Fitting a small helical binder to a phosphoesterase

How do you cover a surface where oily side chains sit right beside charged ones? Burying a hydrophobic group is usually favorable, but taking water away from a charge costs energy unless a partner replaces it. This site on a phosphoesterase from candidate-phyla bacteria poses both problems to a 63-residue minibinder.

Target sequence: MKIGLISDTHDNLEACQKACEAFFDEDVKIVLHAGDFVAPFIVPVFAKARLKLIAVYGNNDGEKIYLKERFEEAGFELHSGPYELKIGERSICMMHEPRCLESLIKAGTYDLILYGHTHKVDIYEEGTLVINPGEACGYLTGKPTCAVVELDDMSGRIVEL

Starting binder: GLSYSERVDPFLAAFFRIFGREEIERFDVEKMIREYPSYFKNEEHKEIFRRKYEEHYRAYENQ

Folding the sequences together gives this model.
Amino acid sequence: MKIGLISDTHDNLEACQKACEAFFDEDVKIVLHAGDFVAPFIVPVFAKARLKLIAVYGNNDGEKIYLKERFEEAGFELHSGPYELKIGERSICMMHEPRCLESLIKAGTYDLILYGHTHKVDIYEEGTLVINPGEACGYLTGKPTCAVVELDDMSGRIVEL
Amino acid sequence: GLSYSERVDPFLAAFFRIFGREEIERFDVEKMIREYPSYFKNEEHKEIFRRKYEEHYRAYENQ
């Protein structure tokens, strides 16, 4: 089972559409968003693509109640980070700003840690797969990206948009 | 940097290209301005958004 990872979309609807196309090509059904939407305009992009978003707020997501209502109307989830969830048998922690990564890795509690905020791709494994999918918006780096993870073997890769 | 007017145009071009008629017809500019006020810096930005939205909507509608 593959899942999509995306972060820091910053209202770039075109990048979100390209991400949805990449996720469709991989047969992804669930997408984790590590925050910084900023407005809820991305919600109908993912809903039209028949993808389910599970997200955490970023530091630029200002109207939290309004955003949560827009996500819930689409059947999506929006949470304060850090947020813990299970997909299949895999334990996942997602957050926007990376906090306590070293300690979380040493605790060995999660199969996947997802974070955003830095706008930089980061992917490594130390008993736990750690991914920052980069910035989907591409505004700071010029390289819009997302990621795909195969939960069966916990392999991840970065997708250029 | 870019003025607000210059930043809004590419966003709206993408909005009208990406969304279908059903999503576009459900979008209410005044509701967005009312319910997400922190998205807009001030009243001038709200007015620019209204005007630019109307311009793009008219172009979309005539296709």

None of these binders has been made or tested; structures and outcomes alike are computed. Every edit is to the binder, and each variant is compared with the running best. At first that is the starting design, which has no reliably predicted position on the target.

Does G20A enhance affinity, reduce it, or leave it alone? The prediction is neutral. The edit adds a methyl group in a loop, but neither version docks convincingly, so there are no contacts to compare. The starting design stays.

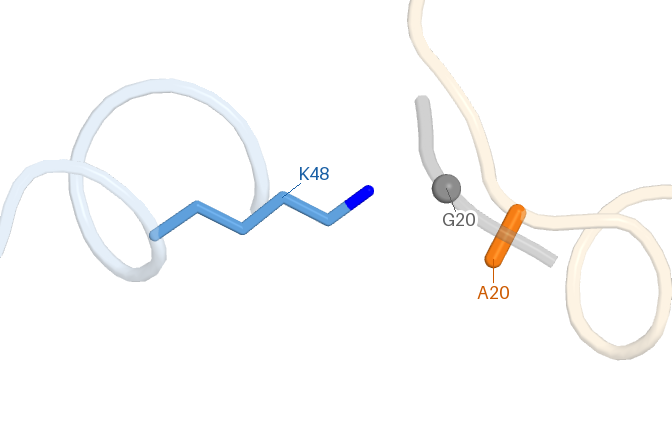
G20A near target K48, with the old side chain in gray, the new one in orange and target residues in blue. Here and below, any dashes link polar atoms that lie close in one sampled model; a bond that most other predictions lack is treated as absent in the text.

Is A13S worth synthesizing for tighter binding? Probably not, as predicted binding looks unchanged. The new hydroxyl in helix 1 finds no consistent partner on the target, and the edit is set aside.

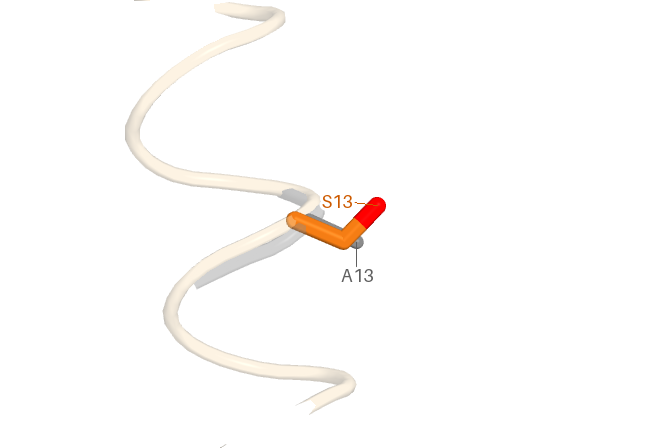
A13S, with no target residue close enough to draw.

Are I18Q, G20D and E35W together deleterious? Yes, modelled binding is worse. They make helix 1 more polar, put a charge in a loop and add a bulky ring to helix 3. Without a dependable pose before or after, the cause stays open.

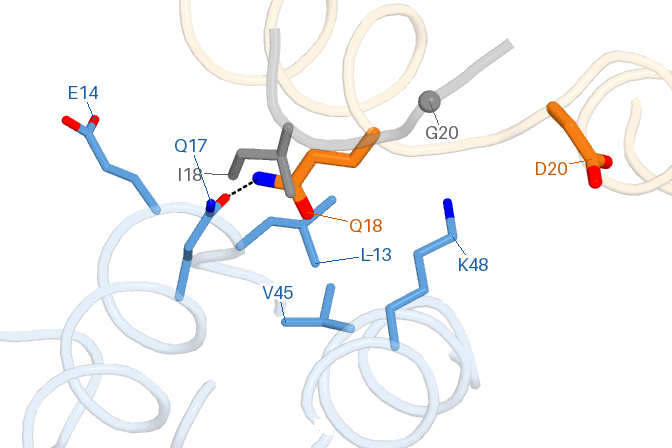
I18Q and G20D, with target L13, E14, Q17, V45 and K48.

Is the combined effect of P10I, A13S and E61L positive, negative or null? Strongly positive in the prediction, and all three pass into the new running best. Binder I10 grazes target N12 and Y139, while binder S13 and L61, the latter in helix 4, make no lasting contact. Proline lacks the backbone NH that helices use for hydrogen bonding, so replacing it may steady helix 1. That is an inference: A13S did little alone, and the other two edits are not separated.

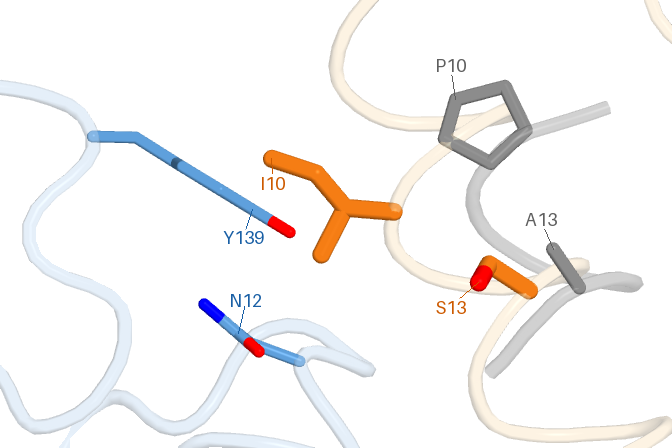
P10I and A13S, with target N12 and Y139.

Are F11A, R17N and P37H likely to harm binding? Yes, the expected loss is large. In the running best, F11 in helix 1 rests against target D11, L13 and F41, binder R17 hydrogen-bonds to target Q17, and binder loop residue P37 meets target E63. The variant has no clear placement, and any of the edits could be responsible.

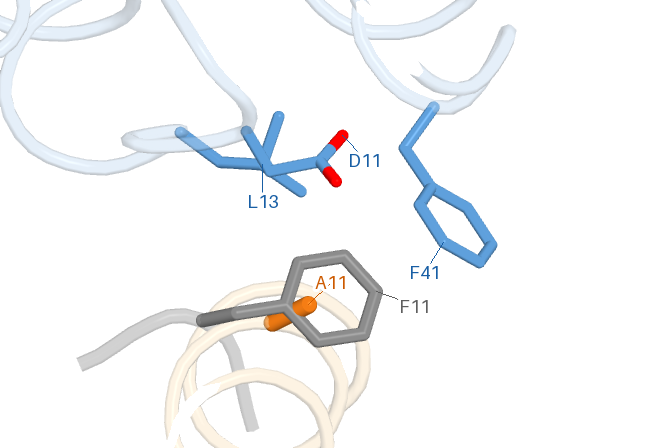
F11A, with target D11, L13 and F41.

Would you call I18R enhancing, neutral or detrimental? It is predicted to be highly detrimental. Binder I18, in helix 1, lies against target L13 and Q17, and with arginine there the pose becomes uncertain. A long, charged side chain probably fits poorly against that leucine.

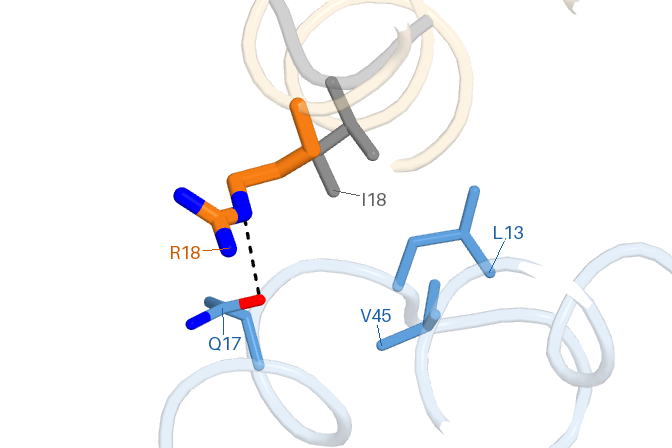
I18R, with target L13, Q17 and V45.

Is a variant with R7S, F11N and P37H worth making? No, it is expected to bind far worse. The edits disturb binder R7 against target Y139, binder F11 against target D11, L13 and F41, and binder P37 against target E63. No reliable pose remains. Trading an oily ring for a polar amide is a plausible cause, though not an isolated one.

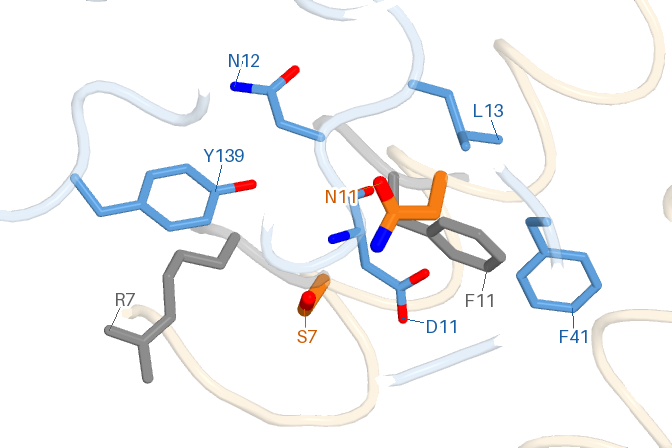
F11N and R7S, with target D11, N12, L13, F41 and Y139.

Is F15D deleterious to binding? Yes, severely so in the prediction. Binder F15, in helix 1, sits against target F41, whereas the aspartate variant finds no settled position. A carboxylate beside that ring would presumably shed water with nothing to compensate.

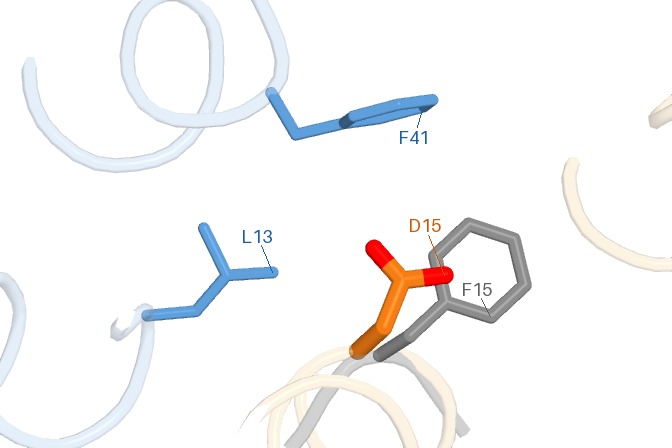
F15D laid onto the earlier design's pose, with target L13 and F41.

Is the effect of E35D on affinity positive, negative or null? About null, as computed. Binder E35 in helix 3 leans on target Y66, while the shorter aspartate only brushes target E63. That tyrosine contact seems to matter little, but with no clear gain, the running best keeps its glutamate.

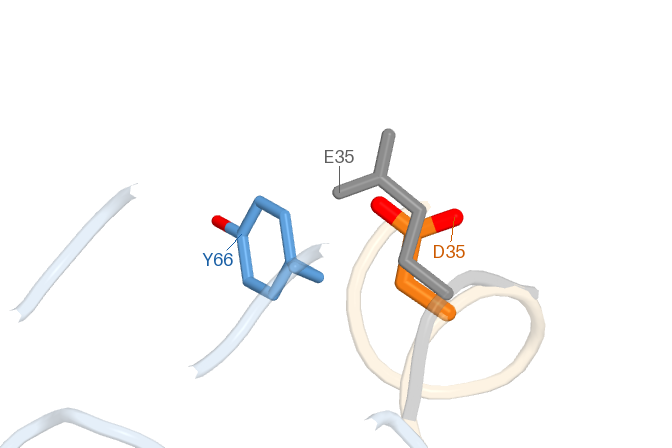
E35D, with target Y66.

Is F11L likely to be harmful? Yes, predicted binding falls sharply. Leucine still reaches target L13 and F41 but misses D11. Binder L2 and R7 both lose target Y139, and binder R17 trades its hydrogen bond to target Q17 for a salt bridge with target E14. Like charges also approach each other: binder K31 nears target R70, and binder E35 nears target E69. Being hydrophobic is apparently not enough here, and the ring's shape may set how the whole binder sits.

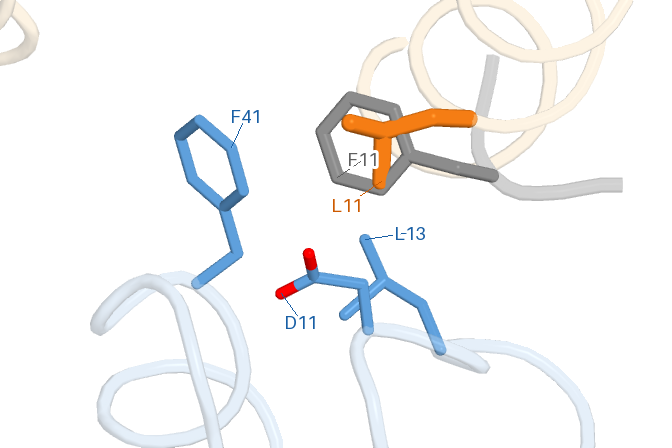
F11L, with target D11, L13 and F41.

Are A14V, E35Q and S38T together enhancing, neutral or detrimental? Very detrimental, according to the prediction, and the docking becomes unreliable. Beforehand, binder A14 in helix 1 nestles against target L13 and E14, binder E35 meets target Y66, and binder loop residue S38 hydrogen-bonds to target E63 through both backbone and side chain. Valine and threonine add branches that could crowd close contacts, but no single edit can be blamed.

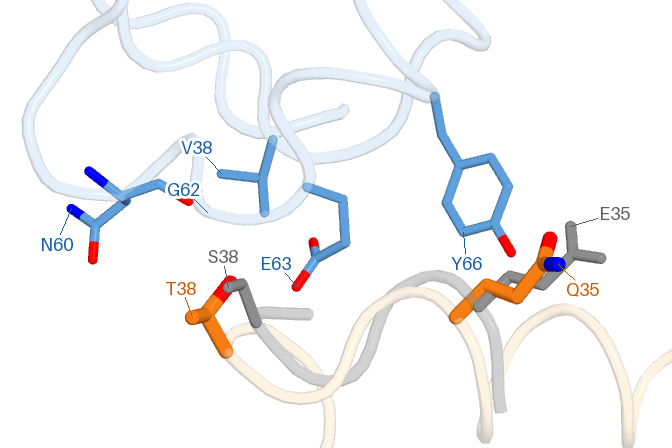
S38T and E35Q laid onto the earlier design's pose, with target V38, N60, G62, E63 and Y66.

Would A14V, E35F and Y36L be worth synthesizing together? No, this variant is predicted to bind much worse, and its placement is unclear. Besides altering the alanine and glutamate contacts just described, it removes binder Y36, a loop residue spread across target P40, E63, Y66 and L67. Leucine may be too small to cover that surface, although the accompanying edits could also explain the loss.

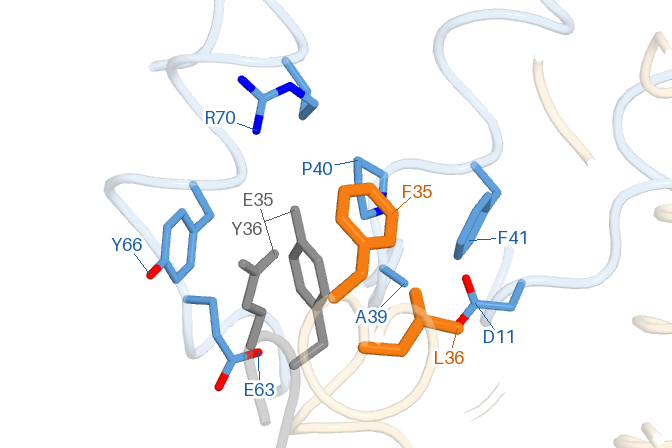
Y36L and E35F laid onto the earlier design's pose, with target residues including P40, E63 and Y66.

Is R17K deleterious? Yes, the computed penalty is large. Arginine hydrogen-bonds to target Q17, while lysine merely skims target E14. The charge is unchanged, so arginine's reach and its broad hydrogen-bonding tip probably make the difference.

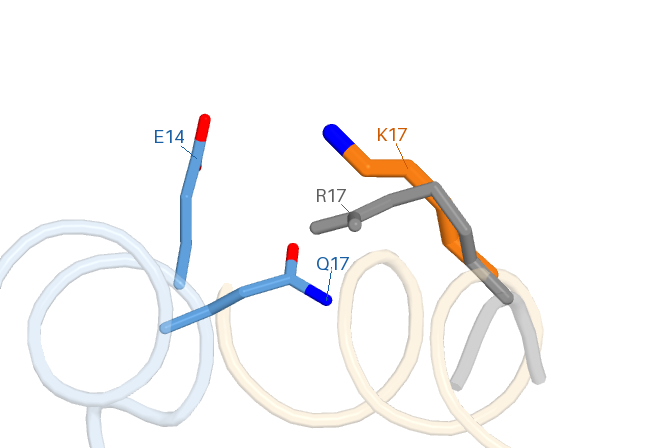
R17K, with target E14 and Q17.

Does A14G have a positive, negative or null effect? Positive, as modelled, and it joins the running best. Without the methyl group, this position only lightly touches target L13 and E14. Elsewhere, binder I10 settles against target N12, and binder R17 exchanges its bond to target Q17 for a salt bridge with target E14. Glycine usually destabilizes a helix, but here it may let the helix sit closer. The same salt bridge appeared with F11L, so that bridge alone is no guarantee of improvement.

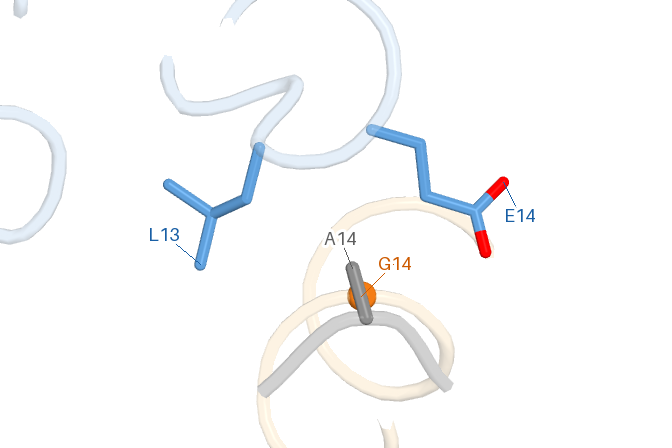
A14G, with target L13 and E14.

Is F11Y likely to hurt binding? Yes, a great deal, by prediction. Tyrosine keeps target L13 and F41 but loses D11. Binder F15 and F19 both come off target F41, with F19 now meeting target K48. Binder Y39 shifts from target V38 to F41, and binder Y36 gains a hydrogen bond to the backbone of target V38. The extra hydroxyl seems to rearrange the aromatic cluster at a cost that the new contacts do not repay.

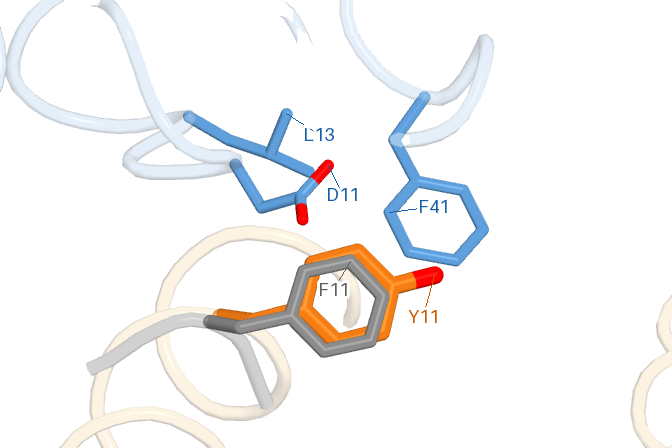
F11Y, with target D11, L13 and F41.

Is I18L enhancing, neutral or detrimental for affinity? It is predicted to be enhancing, and it is carried forward. Both side chains contact target L13, E14 and Q17, so the contacts do not explain the gain. Leucine branches farther from the backbone and generally suits helices better, which may help.

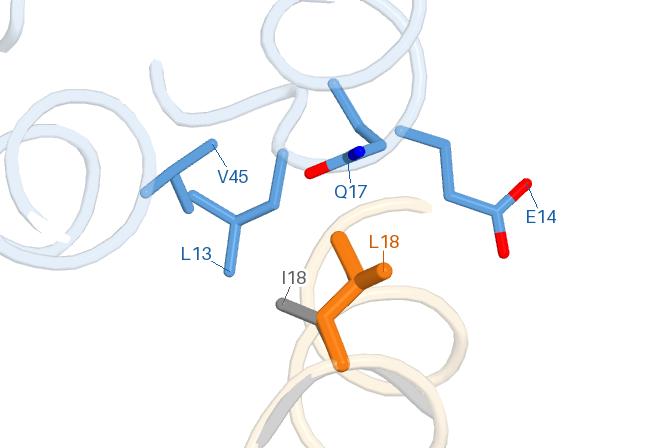
I18L, with target L13, E14, Q17 and V45.

The best design overall carries P10I, A13S, A14G, I18L and E61L. It has a confidently modelled interface and is predicted to bind far better than the start.

Final binder: GLSYSERVDIFLSGFFRLFGREEIERFDVEKMIREYPSYFKNEEHKEIFRRKYEEHYRAYLNQ

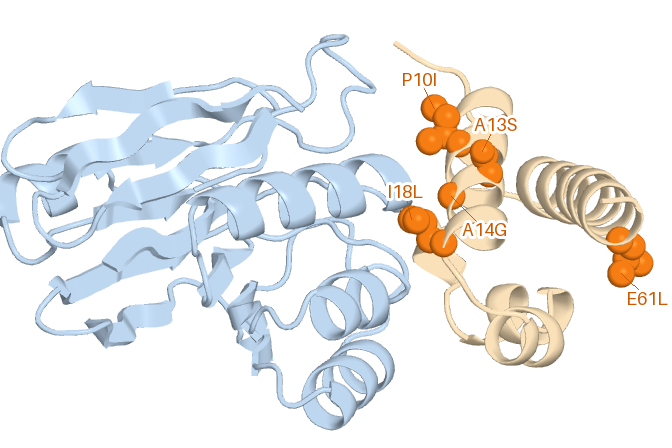
The final complex, with the target in pale blue, the binder in pale orange and side chains that differ from the start as orange spheres.

What does this target want from a binder? The predictions favor a hydrophobic center over target L13 and F41, supplied by binder F11, F15, L18, F19, F27 and M32. Binder position 11 prefers phenylalanine to leucine or tyrosine, position 18 prefers leucine to isoleucine, and position 14 does best with glycine.

Around that center, the favored design meets polar groups with polar partners. Binder R17 forms a salt bridge with target E14, to which binder S13 now hydrogen-bonds, and binder E23 pairs with target K48. On one flank, binder L2, R7 and I10 gather around target Y139, with L2 adding a backbone hydrogen bond. On another, binder Y36 covers the patch around target P40 and Y66, while binder S38 hydrogen-bonds to target G62 and E63. Most of these outer positions are never edited alone, so their individual worth is less certain.

The predictions argue against aspartate at binder position 15, arginine at 18 and lysine at 17, and more tentatively against proline at 10 or extra bulk at 14. Above all, they favor keeping charge off the oily center and matching its shape closely.